A minibinder against a VOC domain-containing protein from Actinomycetes

The binder covers the end of one target helix and the loop that follows it, a surface of alanine and leucine side chains bordered by backbone groups available for hydrogen bonding. The target is a VOC domain-containing protein from Actinomycetes, and the binder is a helical protein of 85 residues. All structures and binding effects here are computed, and none has been measured.

Target sequence, possibly a single domain: MIGTLRAYALDCPDPVALAGFYAELVGGKIDDEDDEWVELVRDQGPTLAFQRVEGFRAPAWPTQDAPQQAHIDIGVTDIDAAQAQVLALGATLLEDWDGTKGWRVFADPAGHPFCLCAC

Starting binder: GYSNLADFIDYAIELLYLYMDGELSAEEVLERLREAAKDSSDRAWAPIIIMVRNFGINRPLLSDSQHRAVFDQVLAVLEERRKLQ

In silico complex, binder last:
């Protein structure tokens, strides 16, 4: 083992705003001492980090023209209630749910795809 | 324009009720919010405008009951932010 997983970082236009979104979803404390690199520090799991990028362009979904490279999965107990909550917080639903999957795909406020997954 | 975030939030809530009653379209709500914020450089107002825009964008993918559920949550978020002012 060479090191520890310290953080997972998302590029975005407004780090403090995006950190606020994920703080509502998964908890943690926002460290915004540096407005170019904001951290959401959690008791369990890696830090989420949000890096300011001028002219940020969100990945496309589901096309491969500007594909996502990775995405966050968030486990929830009531996916219908969680959907209403994340949409109210500024997420966008990326596809109709077909009634058969245990997950649904959204874009966060910066446009990164993420999933809500039924536990 | 509005002079504080609490008054802007109250206006946004009023417009959202008019939208849900069929009195305004989503585009009309957004237009009125942008006009109310045009003289402000305060970044705190932008997240509210984005929230309302996304609420309208998501409508076609949702059933009536799902859209109502989102509306109830939008009100809860706005009321909580209003309390912090």
């Amino acid at each position: 083992m060479i090191g520890t997983l310290r953080a997972y970082a998302l590029d975005c236009p407004d780090p403090v705003a995006l950190a606020g979104f994920y703080a509502e979803l998964v908890g943690g404390k926002i460290d915004d001492e540096d407005d170019e690199w904001v951290e959401l520090v959690r008791d369990q799991g890696p830090t989420l980090a949000f890096q300011r990028v001028e002219g940020f362009r969100a990945p496309a979904w589901p096309t491969q023209d500007a594909p996502q490279q990775a995405h966050i999965d968030i486990g929830v107990t009531d996916i219908d209630a969680a959907q209403a909550q994340v949409l109210a917080l500024g997420a966008t639903l990326l596809e109709d749910w077909d009634g058969t999957k245990g997950w649904r795909v959204f874009a966060d406020p910066a446009g990164h795809p993420f999933c809500l997954c039924a536990c | 324009g509005y002079s504080n975030l609490a008054d802007f939030i109250d206006y946004a809530i009023e417009l959202l009720y008019l939208y849900m009653d069929g009195e305004l379209s989503a585009e009309e709500v957004l237009e009125r919010l942008r006009e109310a914020a045009k003289d402000s450089s305060d970044r705190a107002w932008a997240p509210i405008i984005i929230m309302v825009r996304n609420f309208g964008i998501n409508r076609p993918l949702l059933s009536d009951s799902q859209h109502r559920a989102v509306f109830d949550q939008v009100l809860a978020v706005l009321e909580e932010r209003r309390k912090l002012q």

From the binder's third helix, Asn54 and Asn58 hydrogen bond to the backbone of the target loop, and Leu61 rests on target Leu93. Binder Leu62, in the loop that follows, meets target Leu87. From the binder's fourth helix, Val70, Gln73, Val74 and Val77 lie along the target helix between Ala84 and Leu89. Each variant is made from and compared with the working design, the best so far, which is initially the starting binder.

The first variant puts valine in place of Ile57, proline in place of Leu61 and valine in place of Leu62. Ile57 only grazes target Thr92, while the leucines contact target Leu93 and Leu87. Following these mutations, the complex is predicted to be far less stable. No reliable binding position emerges. Proline may distort the end of the helix and valine may fall short of Leu87, but their effects cannot be separated.

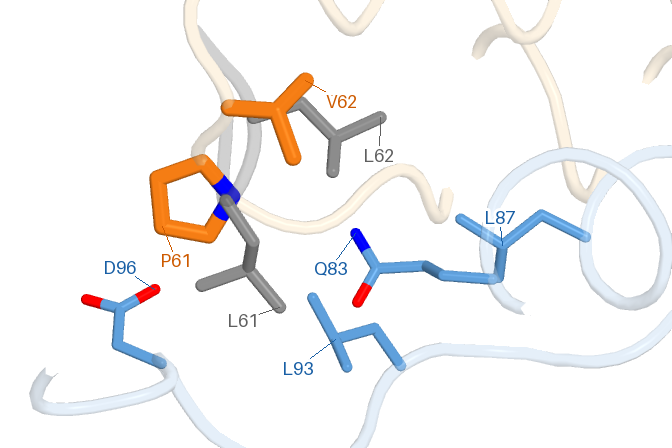
Proline in place of Leu61 and valine in place of Leu62, overlaid on the earlier pose near target Gln83, Leu87, Leu93 and Asp96, with old side chains gray, new ones orange and target residues blue. Here and below, any dashes link polar atoms that lie close in one sampled model; the description keeps to bonds found in a majority of the models.

Next comes threonine in place of Asn58, which bonds to the backbone of target Ala91 and Leu93 and touches Thr92. This variant's predicted grip is far looser, and its placement is uncertain. Threonine's hydroxyl probably cannot substitute for an amide that reaches farther and has separate donor and acceptor groups.

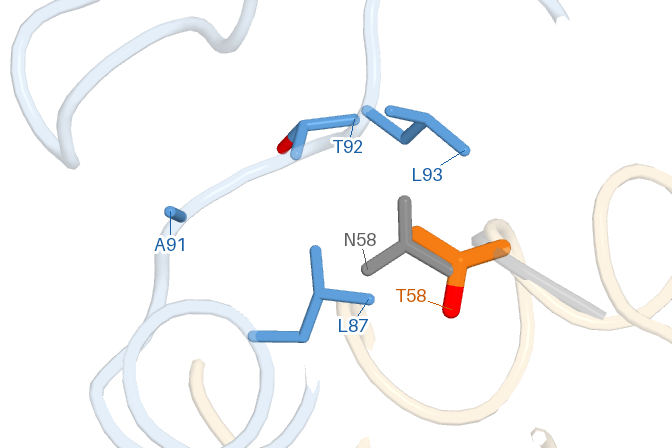
Threonine in place of Asn58, overlaid on the earlier pose, with target Leu87, Ala91, Thr92 and Leu93.

Arginine in place of Ile13, which has no consistent target contact, comes with isoleucine in place of Val77, which touches target Leu89. Modeling suggests that the binder gains affinity, and this becomes the working design. Ile77 reaches target Ala88 as well as Leu89, and binder Val70 also picks up Ala88. Fuller hydrophobic packing is a plausible reason, though Arg13 may contribute indirectly.

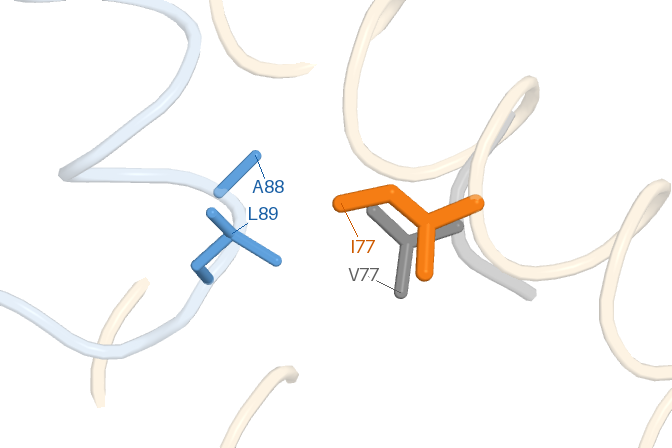
Isoleucine in place of Val77, with target Ala88 and Leu89.

The following variant has leucine in place of Arg43, methionine in place of Leu62 and phenylalanine in place of Val70. Arg43 has no regular partner on the target, Leu62 meets its Leu87, and Val70 covers its Ala84, Leu87 and Ala88. Binding is expected to decrease sharply, and the binder has no well-defined position. The ring may be too bulky between the helices, although the other mutations could share the blame.

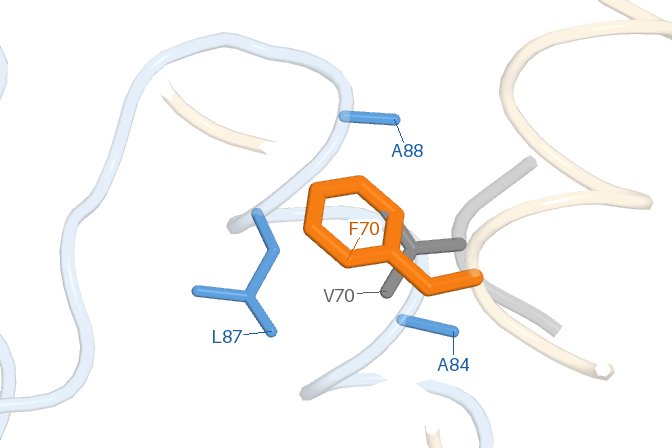
Phenylalanine in place of Val70, with target Ala84, Leu87 and Ala88.

Leucine in place of Arg43 appears again, with serine in place of Asn58 and alanine in place of Leu61. Asn58 bonds to the target loop's backbone, and Leu61 leans on target Leu93. Placed in the working design, these mutations shift predicted binding very unfavorably. No dependable arrangement is found, perhaps because the shorter side chains no longer reach the loop.

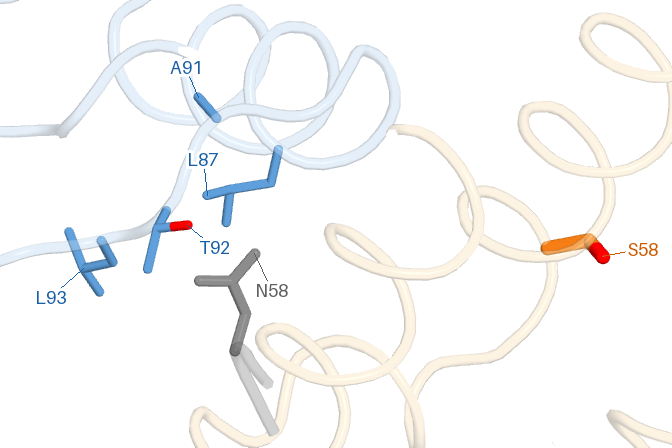
Serine in place of Asn58, overlaid on the earlier pose, with target Leu87, Ala91, Thr92 and Leu93.

Phenylalanine in place of Gln73 changes a residue lying against target Ala84 and Gln85. The model says this greatly weakens the interface. The binder docks differently, with Phe73 against target Gln85 and Leu89, which suggests that the original arrangement does not readily accommodate a ring.

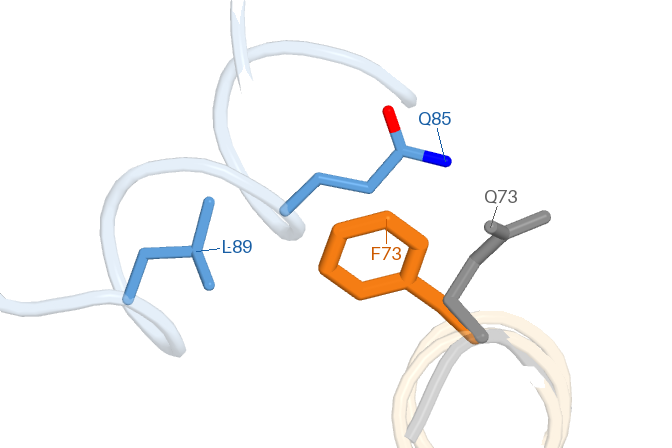
Phenylalanine in place of Gln73, the old binder overlaid on the new pose, with target Gln85 and Leu89.

Isoleucine then goes in place of both Leu61 and Leu62, the partners of target Leu93 and Leu87. The modeled complex is less stable. Each isoleucine keeps the same partner, so the contacts do not explain the loss. Branching next to the backbone may suit this turn out of the helix less well.

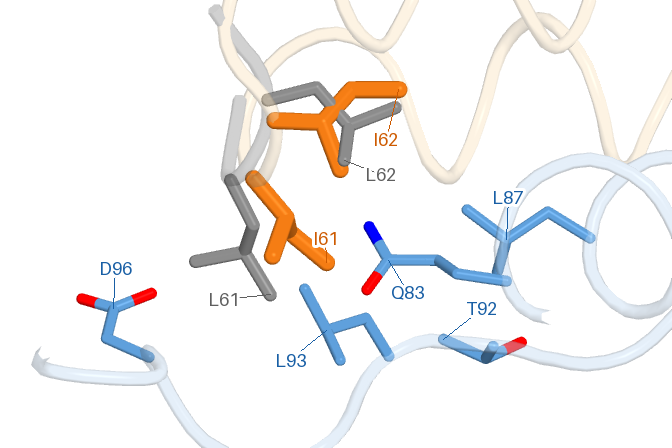
Isoleucine in place of Leu61 and Leu62, with target Gln83, Leu87, Thr92, Leu93 and Asp96.

Asparagine in place of Gln73 shortens the side chain beside target Ala84 and Gln85. The predicted grip is tighter than before, and the mutation is carried forward. Asn73 touches target Gln85, while binder Asn58 gains a contact with target Leu87. The smaller amide may let the binder settle closer to the target helix.

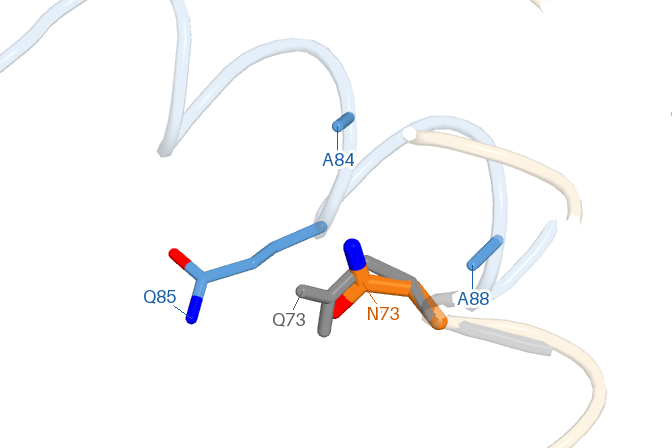
Asparagine in place of Gln73, with target Ala84, Gln85 and Ala88.

Glutamine in place of Asn54 comes with lysine in place of both Leu61 and Glu80. Asn54 bonds to the backbone of target Gly90 and touches Gly90 and Thr92, Leu61 rests on target Leu93, and binder Glu80 has no lasting target contact. Modeling suggests a gain in affinity, and all three mutations join the working design. Gln54 still touches Gly90 but now hydrogen bonds to Thr92, which binder Asn58 ceases to touch. Lys61 keeps the Leu93 contact, bonds to that residue's backbone and reaches target Asp96, while Lys80 stays unengaged. Longer polar side chains seem to suit the loop, and a positive charge may help near Asp96, but no single mutation can be credited.

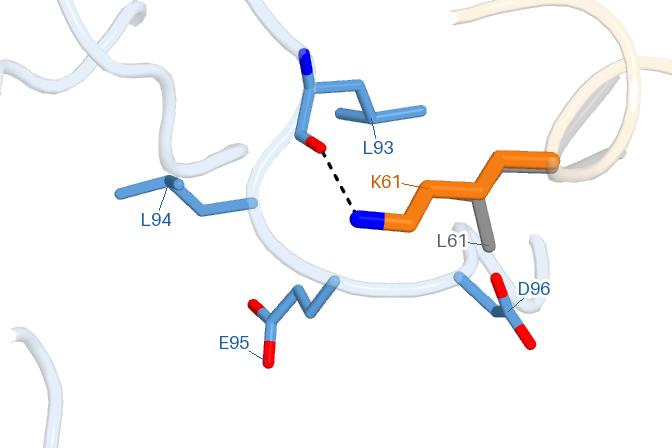
Lysine in place of Leu61, with target Leu93, Leu94, Glu95 and Asp96.

Next are arginine in place of Lys61, methionine in place of Ala69 and threonine in place of Val74. Lys61 engages target Leu93 and Asp96, Ala69 brushes target Ala84, and Val74 sits on target Ala88. Binding is expected to stay about level, and the working design is unchanged. Arg61 forms a salt bridge with Asp96 and touches target Leu93 and Glu95, but lacks the backbone bond. Met69 lies against Ala84, whereas Thr74 hardly reaches Ala88. Binder Ile50, Met51 and Gln54 pick up target Pro109, Leu89 and Leu87 respectively, and Gln54 loses its bond to target Thr92. Gains and losses plausibly cancel.

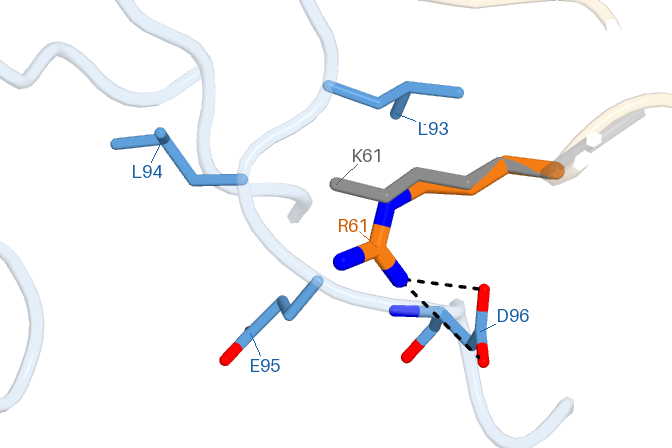
Arginine in place of Lys61, with target Leu93, Leu94, Glu95 and Asp96.

Lysine goes in place of Asn73, which in the working design touches target Ala84 and Gln85. This shifts predicted binding unfavorably. Lys73 has the same neighbors, so the contacts offer no explanation, though a long, charged side chain may be costly to confine without an acidic partner.

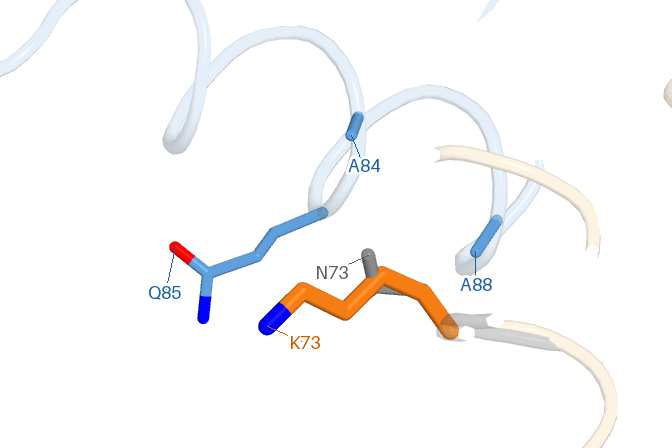
Lysine in place of Asn73, with target Ala84, Gln85 and Ala88.

Another variant has alanine in place of Met51, histidine in place of Asn58 and valine in place of Leu62. Met51 skims target Ala88, Asn58 bonds to the backbone of target Ala91 and Leu93, and both Asn58 and Leu62 touch target Leu87. The model says the interface is much weaker. His58 touches target Leu87 and Thr92 and keeps the Ala91 bond, but loses the one to Leu93. Val62 only grazes target Gln83, Leu87 and Leu93, and Ala51 still skims Ala88. New bonds from binder Gln54 to the target's Ala91 backbone, and from binder Gln66 to the target's Gln83 and Asp80 backbone, apparently cannot make up for these losses.

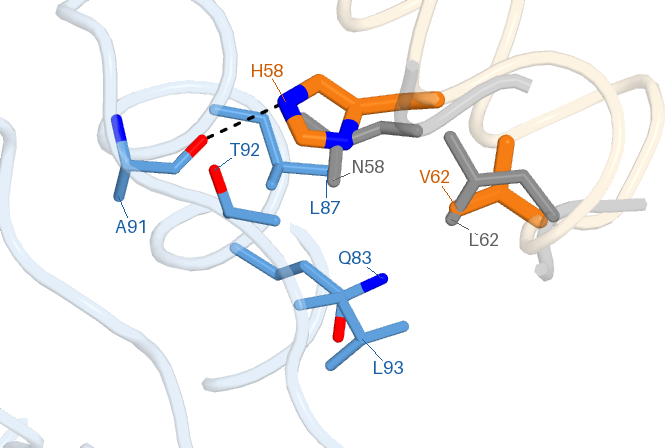
Histidine in place of Asn58 and valine in place of Leu62, with target Gln83, Leu87, Ala91, Thr92 and Leu93.

Phenylalanine in place of Tyr2, which has no persistent target contact, is paired with alanine in place of Ile77, which covers target Ala88 and Leu89. Following these mutations, the computed complex is less stable. Neither new residue holds a target contact. Lost packing at the end of the target helix is the likely cause, consistent with the earlier gain when Ile77 arrived.

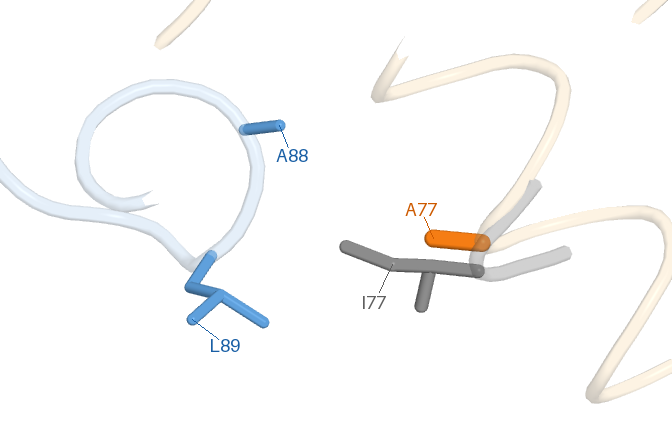
Alanine in place of Ile77, with target Ala88 and Leu89.

Arginine in place of Leu62 changes a partner of target Leu87. This variant's predicted grip is far looser, with no clear docking position. A long, charged side chain is probably a poor match for the nonpolar surface that leucine covers.

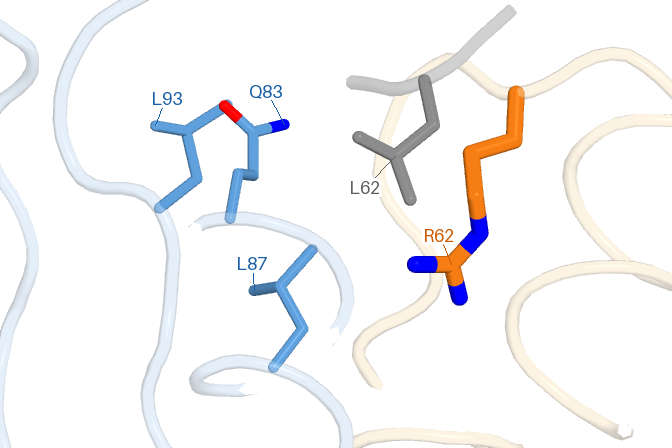
Arginine in place of Leu62, with target Gln83, Leu87 and Leu93.

Then come lysine in place of Met51, serine in place of Gln54 and tyrosine in place of Gln66. Gln54 touches target Gly90 and bonds to Thr92, while Met51 just reaches target Ala88 and Gln66 brushes target Gln83 and Arg104. Modeling suggests a large loss of affinity, and the binder cannot be placed reliably. Serine may be too short for Thr92, though added charge or bulk at the rim could also matter.

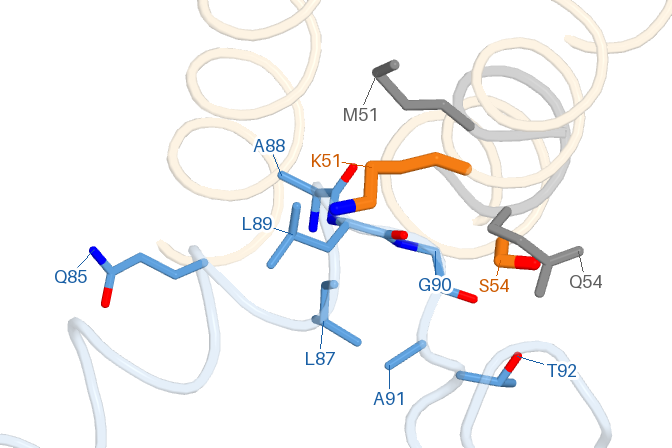
Serine in place of Gln54 and lysine in place of Met51, overlaid on the earlier pose, with target Gln85 and Leu87 through Thr92.

Histidine in place of Gln54, the partner of target Gly90 and Thr92, accompanies tryptophan in place of Asn73, beside target Ala84 and Gln85. Binding is expected to fall steeply. No trustworthy complex emerges. Tryptophan may fit poorly, as phenylalanine seems to at this position, but histidine could contribute too.

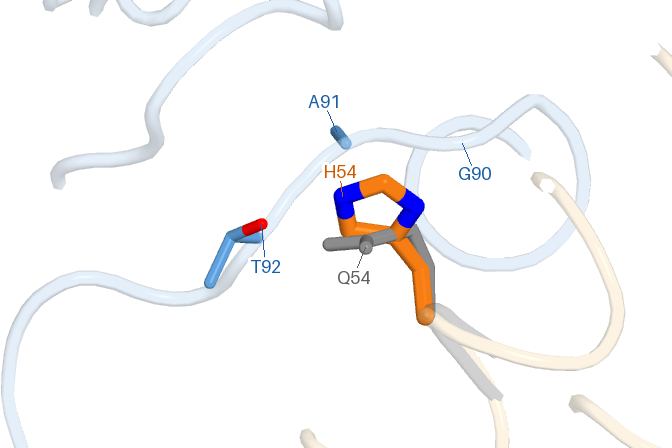
Histidine in place of Gln54, overlaid on the earlier pose, with target Gly90, Ala91 and Thr92.

The same sites, facing the target's loop and helix respectively, next take asparagine in place of Gln54 and arginine in place of Asn73. Together they shift predicted binding very unfavorably. Asn54 touches target Gly90 and bonds to its backbone instead of to Thr92, and Arg73 keeps target Ala84 and Gln85. Since earlier working designs tolerate Asn54 and lysine at 73 is unfavorable, arginine is a reasonable suspect, though the contacts hardly explain so large a loss.

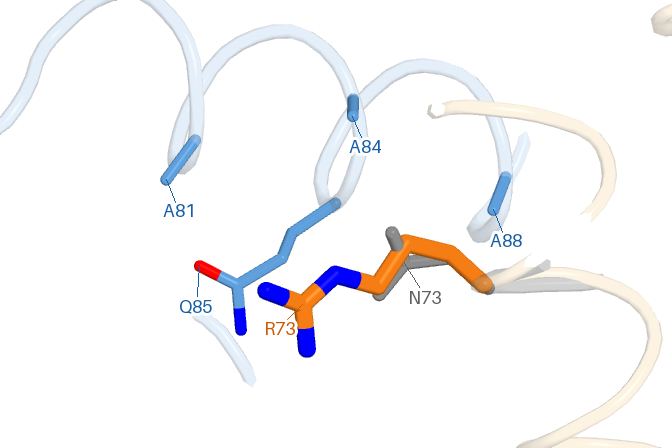
Arginine in place of Asn73, with target Ala81, Ala84, Gln85 and Ala88.

Phenylalanine in place of Asn58 is combined with glycine in place of Leu62. Both original residues touch target Leu87, and Asn58 also bonds to the target loop's backbone. The model says this severely weakens the interface, leaving the binder's position unresolved. The likely reason is that phenylalanine's side chain cannot make those bonds and glycine has none to cover Leu87.

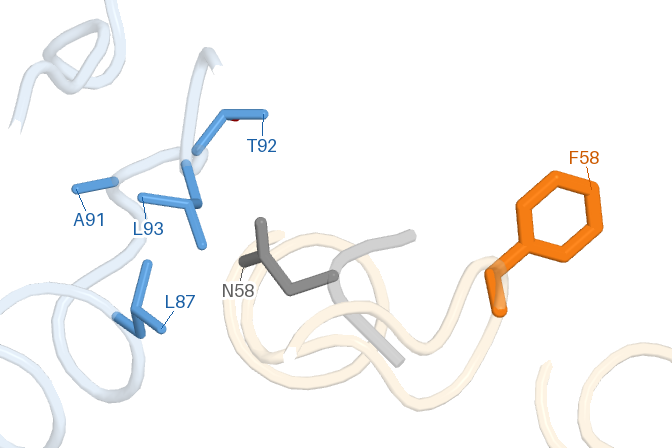
Phenylalanine in place of Asn58, overlaid on the earlier pose, with target Leu87, Ala91, Thr92 and Leu93.

The best design overall carries Arg13, Gln54, Lys61, Asn73, Ile77 and Lys80. It is predicted to bind far better than the starting binder, and its interface is modeled with confidence.

Final binder: GYSNLADFIDYARELLYLYMDGELSAEEVLERLREAAKDSSDRAWAPIIIMVRQFGINRPKLSDSQHRAVFDNVLAILEKRRKLQ

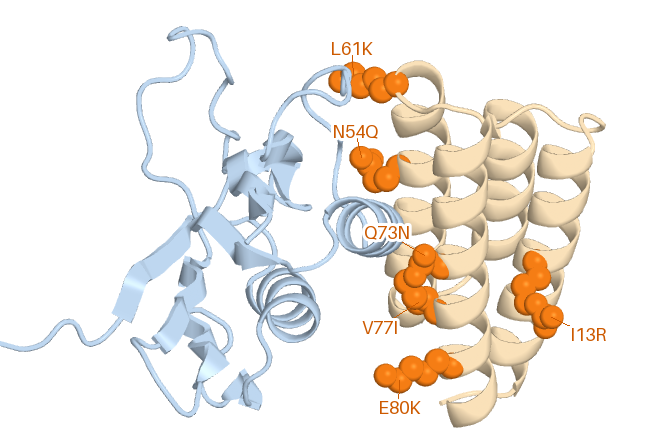
The whole final complex, with the target pale blue, the binder pale orange and side chains that differ from the start as orange spheres.

Against the target loop, the predictions favor polar side chains of the appropriate reach. Binder position 58 is best as asparagine, bonding to the backbone of target Ala91 and Leu93, and every variant that replaces it fares far worse. Flanking it, the favored combination is glutamine at 54, bonding to target Thr92, and lysine at 61, reaching target Leu93 and Asp96. Arginine at 61 appears tolerable, though it is seen only alongside other mutations.

Against the target helix, the predictions favor medium-sized aliphatic side chains: binder Leu62 on target Leu87, and binder Val70, Val74 and Ile77 over target Ala84, Leu87, Ala88 and Leu89. Binder position 73, beside target Gln85, does best with the short, neutral amide of asparagine. The clearest things to avoid are losing the amide at 58, placing arginine at 62, and putting aromatic or long basic residues at 73. With less certainty, because the mutations come in groups, the predictions also disfavor proline at 61, shorter or beta-branched residues at 62, a ring at 70 and alanine at 77.